User: A lone tryptophan sits in a loop of the binding site on my target, a bacterial Rieske 2Fe-2S domain-containing protein. What does this surface ask of an antibody Fv?

Target sequence: MTEYKKVCPASEIPEGEAVRVEVDGVPVALVRTEGEIYACHDVCTHEEVPLSEGDIEGTTIECWLHGSCFDLLTGQPTSLPATEPVAIYPVKIDGDDVLVAVDDKKG

Starting Fv: VH: DVQLQESGPSLVKPSQTLSLTCSVTGDSISRGVWSWIRKFPGNRLEYMGYVFYPDWNYYNPSLKSRISITRDTSKNQYYLDLNSVTTEDTATYYCANLKRDYWGQGTLVTVSA VL: DIVLTQSPATLSVTPGNSVSLSCRASQSIDDVLHWYQQKSHESPRLLIKYASTLESGIPSRFRGRGRGTRFRLSINSVETEDFGMYFCQQRLSLPITFGGGTKLEIK

Backbone model:
């Protein structure tokens, strides 16, 4: 049912940075922060711009264009102007491999 | 140290295509949102559009049928093509990365018969 | 498109005096309003982001205020290096739009 796909080595995601990947045609932002790797949909819900260009602080990512923040655990916006959540995808680490399931979103 | 530099013709005839290159040094264009912005005589600024990975573009609707923004990551360059220009397209053209506040020096392009 | 109207178009000031520049938006843009300076023969430079946050390296004599549709840029004790053009920019919605500019010139 939930199918994890290998997307990249964990070593390719520096602390405090976001990396854009494609998983079965779905744009995903992979974010390492505070030692953990999170995955969210890479399209901001307020304006269609890449979230992977955003700034990361703690477990939030801030949209590059208008500054809305999203919680990486739940996808909920934590600041205006965004009012709709972004999809959050499950992540597993297997050795140095990052695996993501895009057909099983969390939000 | 990141530098952006516009290059291309300074004079273009009406109905032709205006083509500009932005050469980027000190950072890779394989990531980031890379924009074109122009400043008209009289100091009016217009955001033209951007290119982003992999083939994600945004174009200002006012230019949508005439504008194309592309990139070549192997040369670390991105490009503006503006079709069917008129004298109203005379402006100083800037390449920019707005998130990082990177701007080129600007290049004046005059559209004249 | 969100229209930004700047006033005055030109502001003449003697160095040492203080000034205030206005930017009005055609609809609410919350605080997603940035201020740029452009001196003669230079590229634009970001001064203030999100209405009131001073960019690193910008002198503290610059201050921004506002939310919604009305914004101001203040310069306390104008210095000779401050003369030039000032633009407001909104990033709430695409296309990004700019105000028509205020020219700050020596009296």
């Amino acid at each position: 049912m939930t199918e994890y796909k290998k997307v990249c080595p964990a070593s390719e995601i520096p602390e405090g940075e976001a990396v854009r990947v494609e998983v079965d045609g779905v744009p995903v932002a992979l974010v390492r922060t505070e030692g953990e790797i999170y995955a969210c949909h890479d399209v901001c819900t307020h304006e269609e711009v890449p979230l992977s260009e955003g700034d990361i602080e703690g477990t939030t990512i801030e949209c590059w264009l208008h500054g809305s923040c999203f919680d990486l655990l739940t996808g909920q916006p934590t600041s205006l102007p965004a009012t709709e959540p972004v999809a959050i995808y499950p992540v597993k680490i297997d050795g140095d491999d990052v695996l993501v399931a895009v057909d099983d979103k969390k939000g | 140290d990141v530098q952006l530099q516009e290059s291309g013709p300074s004079l273009v005839k009406p109905s032709q295509t205006l083509s500009l290159t932005c050469s980027v040094t000190g950072d890779s264009i394989s990531r980031g949102v890379w924009s074109w912005i122009r400043k008209f005589p009289g100091n009016r600024l217009e955001y033209m559009g951007y290119v982003f990975y992999p083939d994600w573009n945004y174009y200002n609707p006012s230019l949508k049928s005439r504008i194309s923004i592309t990139r070549d990551t192997s040369k670390n360059q991105y490009y503006l093509d503006l079709n069917s220009v008129t004298t109203e397209d005379t402006a100083t053209y800037y390449c920019a990365n707005l998130k990082r506040d990177y701007w080129g020096q600007g290049t004046l392009v005059t559209v004249s018969a | 498109d969100i229209v930004l109207t700047q006033s005055p178009a030109t502001l003449s000031v003697t160095p040492g005096n203080s000034v205030s520049l206005s930017c009005r938006a055609s609809q609410s843009i919350d605080d997603v309003l940035h201020w740029y300076q452009q001196k003669s023969h230079e590229s634009p430079r970001l001064l203030i982001k999100y209405a009131s946050t001073l960019e690193s390296g910008i002198p503290s004599r610059f201050r921004g205020r506002g939310r919604g549709t009305r914004f101001r840029l203040s310069i306390n004790s104008v210095e000779t290096e401050d003369f030039g053009m000032y633009f407001c920019q909104q990033r709430l919605s695409l296309p990004i739009t700019f105000g028509g500019g205020t020219k700050l010139e020596i009296k």

Advisor: Substitutions can probe that, each compared with the working design, the best so far. All structures and outcomes are computed rather than measured, with a model scoring each interface. Antibody residues carry H: or L: for heavy or light chain, target residues have no prefix, and numbering is sequential along each chain.

User: What does L:Leu94Thr do?

Advisor: L:Leu94, in CDR-L3, rests against the target's Leu65. The variant scores below the starting design. The model cannot place it reliably, so the reason is uncertain, but the shorter, more polar threonine may be a poorer partner for leucine.

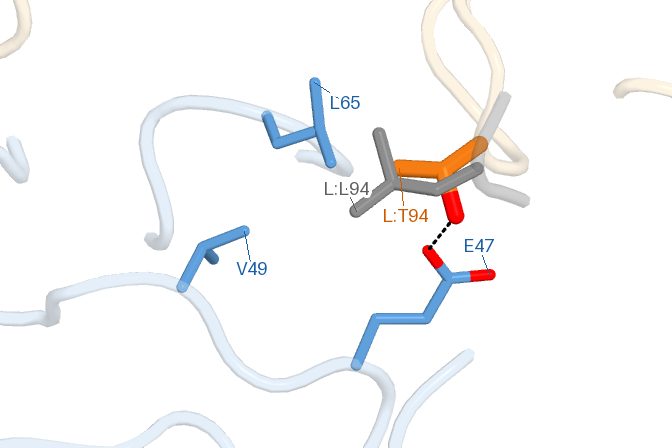
L:Leu94Thr, with the old side chain gray, the new one orange, and target Glu47, Val49 and Leu65 blue. Each close-up shows one of several predicted models, with close polar atoms joined by dashes; the text counts only contacts that most of the models share.

User: And H:Gly32Leu with H:Phe52Ile?

Advisor: The backbone of H:Gly32 in CDR-H1 hydrogen-bonds to Glu53, while H:Phe52 in CDR-H2 lies against Arg20, Pro50 and Glu53. The predicted effect is negative, and no dependable pose emerges. Crowding at the glycine or loss of the flat ring could each be responsible.

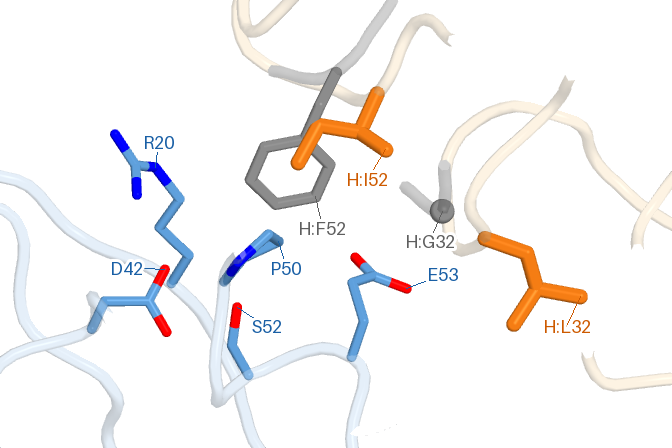
H:Gly32Leu and H:Phe52Ile near target Arg20, Pro50 and Glu53.

User: What about L:Leu92Asn plus L:Ser93Ala?

Advisor: In CDR-L3, L:Leu92 contacts His46 and Pro81, and L:Ser93 grazes Glu47. The score is essentially unchanged, so the starting design stays. Asparagine only brushes His46, Glu47, His66 and Pro81, and alanine still grazes Glu47. L:Val32 gains contact with Pro81, perhaps offsetting the lost leucine packing.

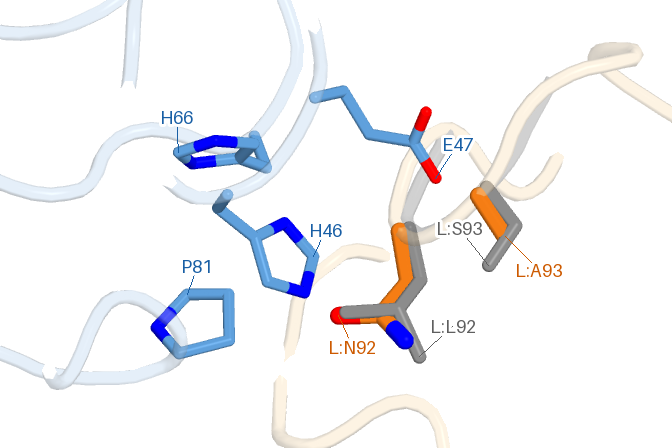
L:Leu92Asn and L:Ser93Ala beside target His46, Glu47, His66 and Pro81.

User: How does H:Tyr53Glu fare?

Advisor: H:Tyr53 in CDR-H2 leans on Arg20. The modelled interface improves, and this variant becomes the working design. Glutamate lies against the same arginine. Its negative charge plausibly suits that positive neighbour, although no salt bridge is seen.

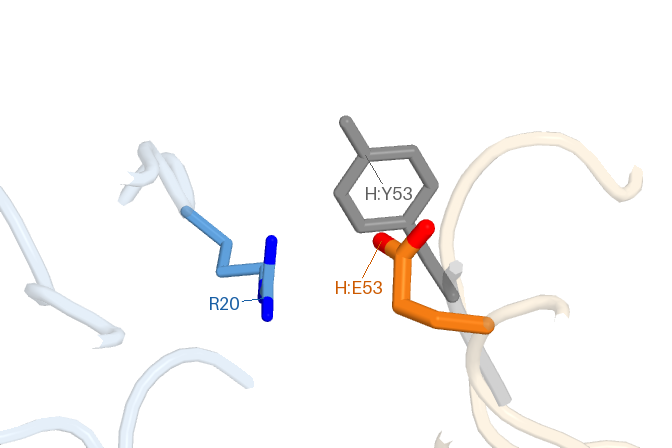
H:Tyr53Glu next to target Arg20.

User: What happens with L:Asp30Phe and L:Leu92Asp together?

Advisor: L:Asp30 in CDR-L1 hardly reaches Leu80, while L:Leu92 sits against His46 and Pro81. The pair is superior by the score, and both carry forward. Phenylalanine covers Leu80 and Pro81, aspartate hydrogen-bonds to His46 through both backbone and side chain, and L:Val32 picks up Pro81. Each new residue seems to match its surroundings, one nonpolar and one polar, but their contributions cannot be separated here.

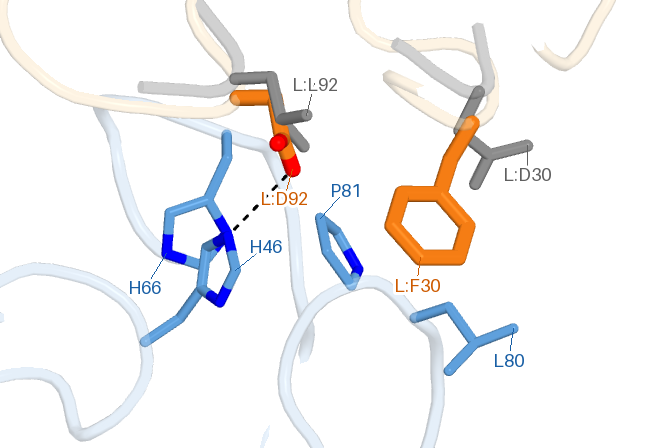
L:Asp30Phe and L:Leu92Asp with target His46, His66, Leu80 and Pro81.

User: And L:Tyr50Phe?

Advisor: L:Tyr50 in CDR-L2 lies along His66 and Gly67 and hydrogen-bonds to the Gly67 backbone. The predicted effect is neutral, and tyrosine stays. Phenylalanine keeps the packing without the hydrogen bond, suggesting that the hydroxyl adds little.

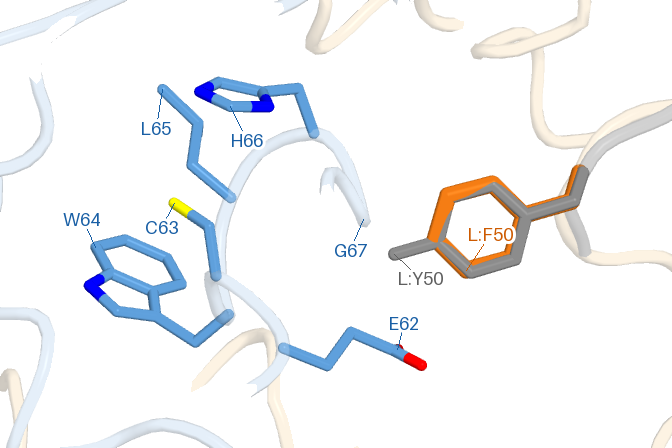
L:Tyr50Phe beside the target stretch from Glu62 to Gly67.

User: What does L:Asp31Asn do?

Advisor: L:Asp31 in CDR-L1 has no lasting contact with the target. The variant scores about level with the working design and is not kept. Asparagine finds no partner either, which probably explains why removing the charge matters so little.

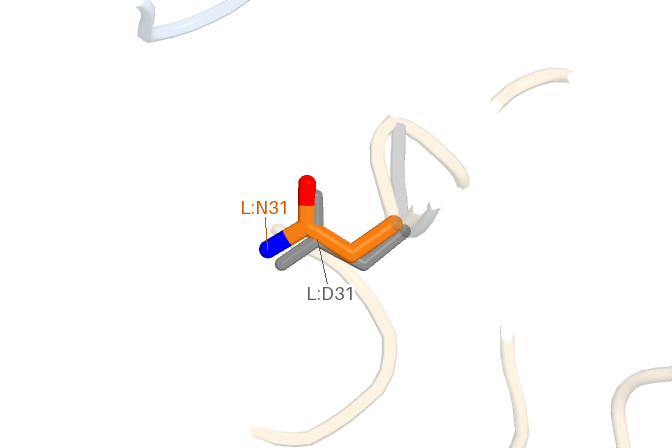
L:Asp31Asn, with no target residue near enough to draw.

User: How about L:Ser93Arg?

Advisor: L:Ser93 only skims Glu47. This variant scores above the working design and replaces it. Arginine forms a salt bridge with Glu47, hydrogen-bonds to the His46 backbone and packs against both. Its reach and positive charge likely supply what serine and alanine cannot.

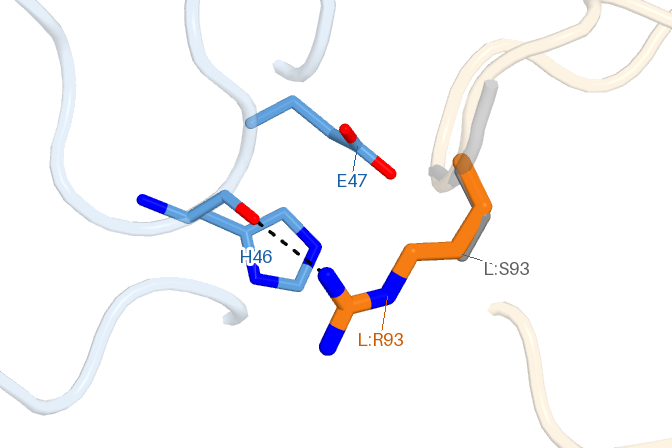
L:Ser93Arg with target His46 and Glu47.

User: What comes of L:Phe30Leu with L:Asp92Lys?

Advisor: L:Phe30 covers Leu80 and Pro81, while L:Asp92 hydrogen-bonds to His46 and touches Pro81. The modelled interface deteriorates sharply. Leucine retains both partners, but lysine keeps only Pro81, and L:Arg93 stops packing against Glu47. The lost His46 bonds make the charge reversal the likelier cause, though the smaller leucine may contribute.

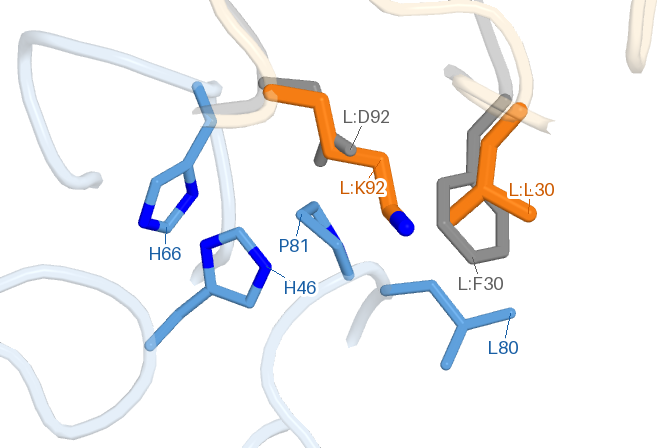
L:Phe30Leu and L:Asp92Lys near target His46, His66, Leu80 and Pro81.

User: And H:Trp56Tyr?

Advisor: H:Trp56 in CDR-H2 spreads across Pro27, Asp42, Val43, Val49 and Pro50. The variant is far inferior by the score. Tyrosine holds on to Pro50 and meets Arg20, leaving the rest uncovered. A single ring is apparently too small for this broad, mostly nonpolar patch.

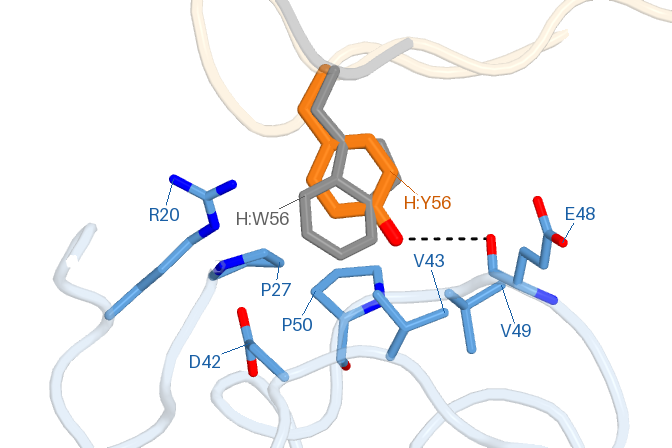
H:Trp56Tyr among target Arg20, Pro27, Asp42, Val43, Val49 and Pro50.

User: What about H:Ser30Lys?

Advisor: H:Ser30 in CDR-H1 does not consistently touch the target. The score hardly moves, so serine remains. Lysine makes no stable contact either, so its charge presumably has nothing to pair with.

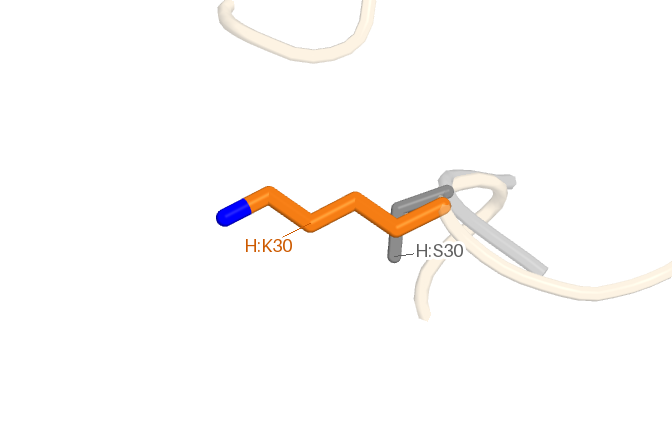
H:Ser30Lys, with no target residue within drawing range.

User: How does L:Tyr50His compare?

Advisor: L:Tyr50 contacts His66 and Gly67, with a hydrogen bond to the latter's backbone. The modelled interface rates about the same, and the working design stands. Histidine gives up those contacts and bonds to the His66 backbone instead. The position seems to accept different rings engaging this stretch in different ways.

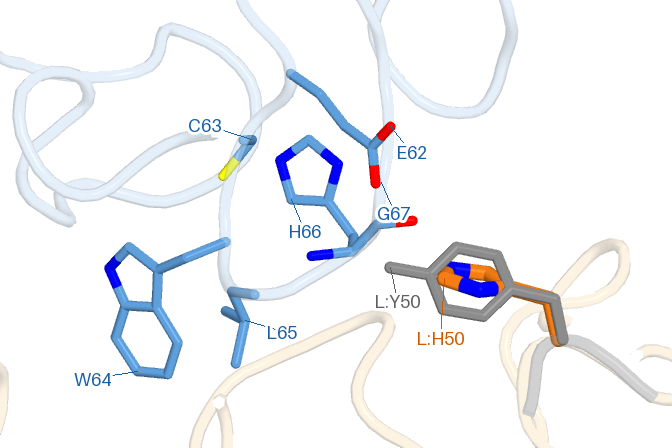
L:Tyr50His alongside target residues Glu62 through Gly67.

User: What does L:Asp92Phe do?

Advisor: L:Asp92 engages His46 through backbone and side chain and rests on Pro81. The predicted effect is strongly negative. Phenylalanine keeps the backbone bond and packs against His46 and Pro81, and H:Val33 gains Pro50, but the side-chain hydrogen bond is gone. This single substitution suggests that a bulky ring cannot stand in for a compact carboxylate beside His46.

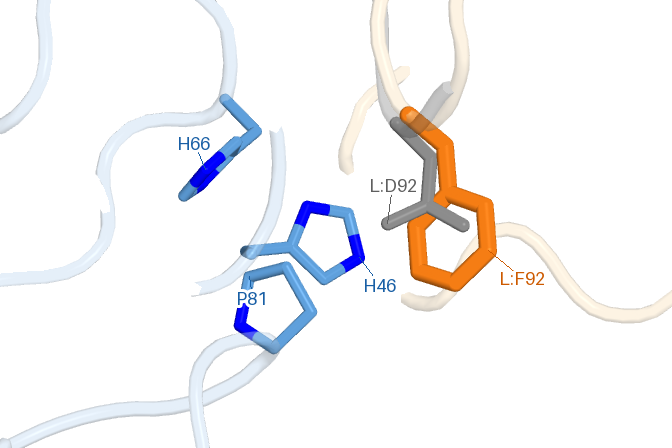
L:Asp92Phe with target His46, His66 and Pro81.

User: And H:Val33Ala combined with H:Trp56Asn?

Advisor: H:Val33 in CDR-H1 touches the target's Glu53 and its lone tryptophan, Trp64, while H:Trp56 covers the patch around Val43 and Val49. The variant scores far below the working design. Alanine keeps Trp64 and makes a backbone hydrogen bond to Glu53, but asparagine merely brushes Arg20 and Pro50. L:Tyr50 also loses its bond to Gly67, and L:Arg93 its packing against Glu47. Given H:Trp56Tyr, removing the indole could explain the drop, leaving alanine's share unknown.

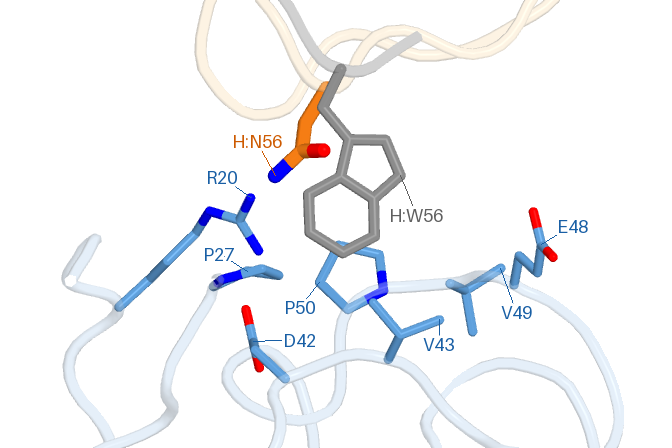
H:Trp56Asn among target Arg20, Pro27, Asp42, Val43, Val49 and Pro50.

User: What happens with H:Tyr50Pro?

Advisor: H:Tyr50 in CDR-H2 rests on Val49. The modelled interface deteriorates, so tyrosine stays. Proline scarcely reaches Trp64, and its neighbours rearrange: H:Phe52 gains Trp64, and H:Tyr58 gains Val49 and Pro50. Meanwhile H:Phe52 and H:Glu53 both leave Arg20, and H:Gly32 loses its bond to the target's Glu53. Losing the aromatic ring, or constraining the backbone with proline, may shift how the heavy chain sits.

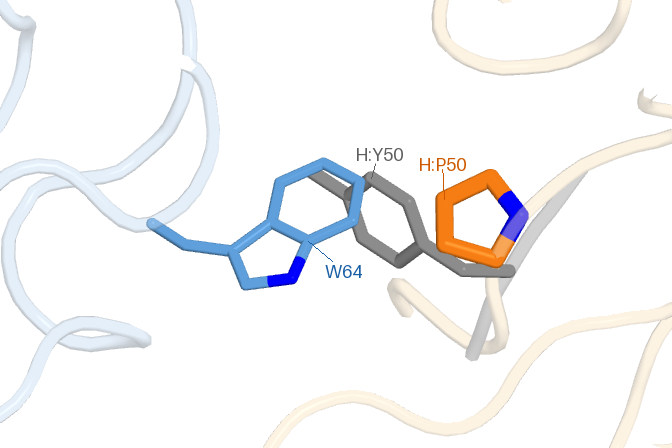
H:Tyr50Pro near target Trp64, with the old binder laid onto the new pose.

User: Which design is best overall?

Advisor: The one carrying H:Tyr53Glu, L:Asp30Phe, L:Leu92Asp and L:Ser93Arg. It scores far above the start, and its interface is predicted with moderate confidence.

Final Fv: VH: DVQLQESGPSLVKPSQTLSLTCSVTGDSISRGVWSWIRKFPGNRLEYMGYVFEPDWNYYNPSLKSRISITRDTSKNQYYLDLNSVTTEDTATYYCANLKRDYWGQGTLVTVSA VL: DIVLTQSPATLSVTPGNSVSLSCRASQSIFDVLHWYQQKSHESPRLLIKYASTLESGIPSRFRGRGRGTRFRLSINSVETEDFGMYFCQQRDRLPITFGGGTKLEIK

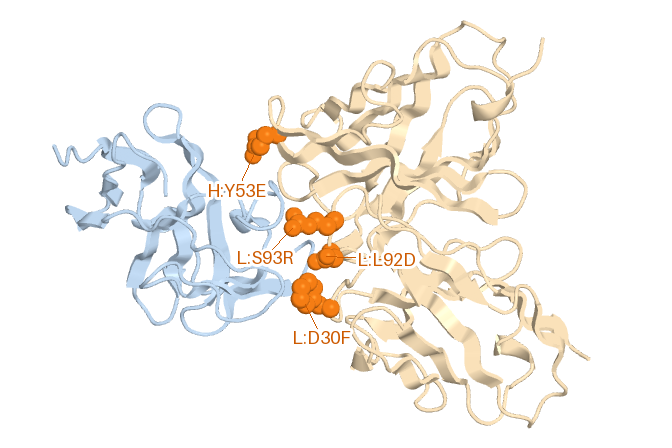
The whole final complex, target pale blue and binder pale orange, with side chains that differ from the start as orange spheres.

User: So what does this target want from a binder?

Advisor: On the heavy chain, the predictions favor broad aromatic cover around Val49 and Pro50, above all from H:Trp56, with H:Tyr50 and possibly H:Phe52 alongside. They also prefer the acidic H:Glu53 to tyrosine beside Arg20.

On the light chain, they favor a small acidic hydrogen-bonding partner for His46, L:Asp92, next to a long basic one for Glu47, L:Arg93. Nonpolar side chains suit the nearby surfaces: L:Leu94 on Leu65 and probably L:Phe30 on Leu80 and Pro81, though the latter is never tested alone. L:Tyr50 tolerates other rings, and the substitutions at L:Asp31 and H:Ser30 make little difference.

The predictions argue against shrinking H:Trp56, putting threonine at L:Leu94 or proline at H:Tyr50, and replacing L:Asp92 with a bulky aromatic or, probably, a positive charge.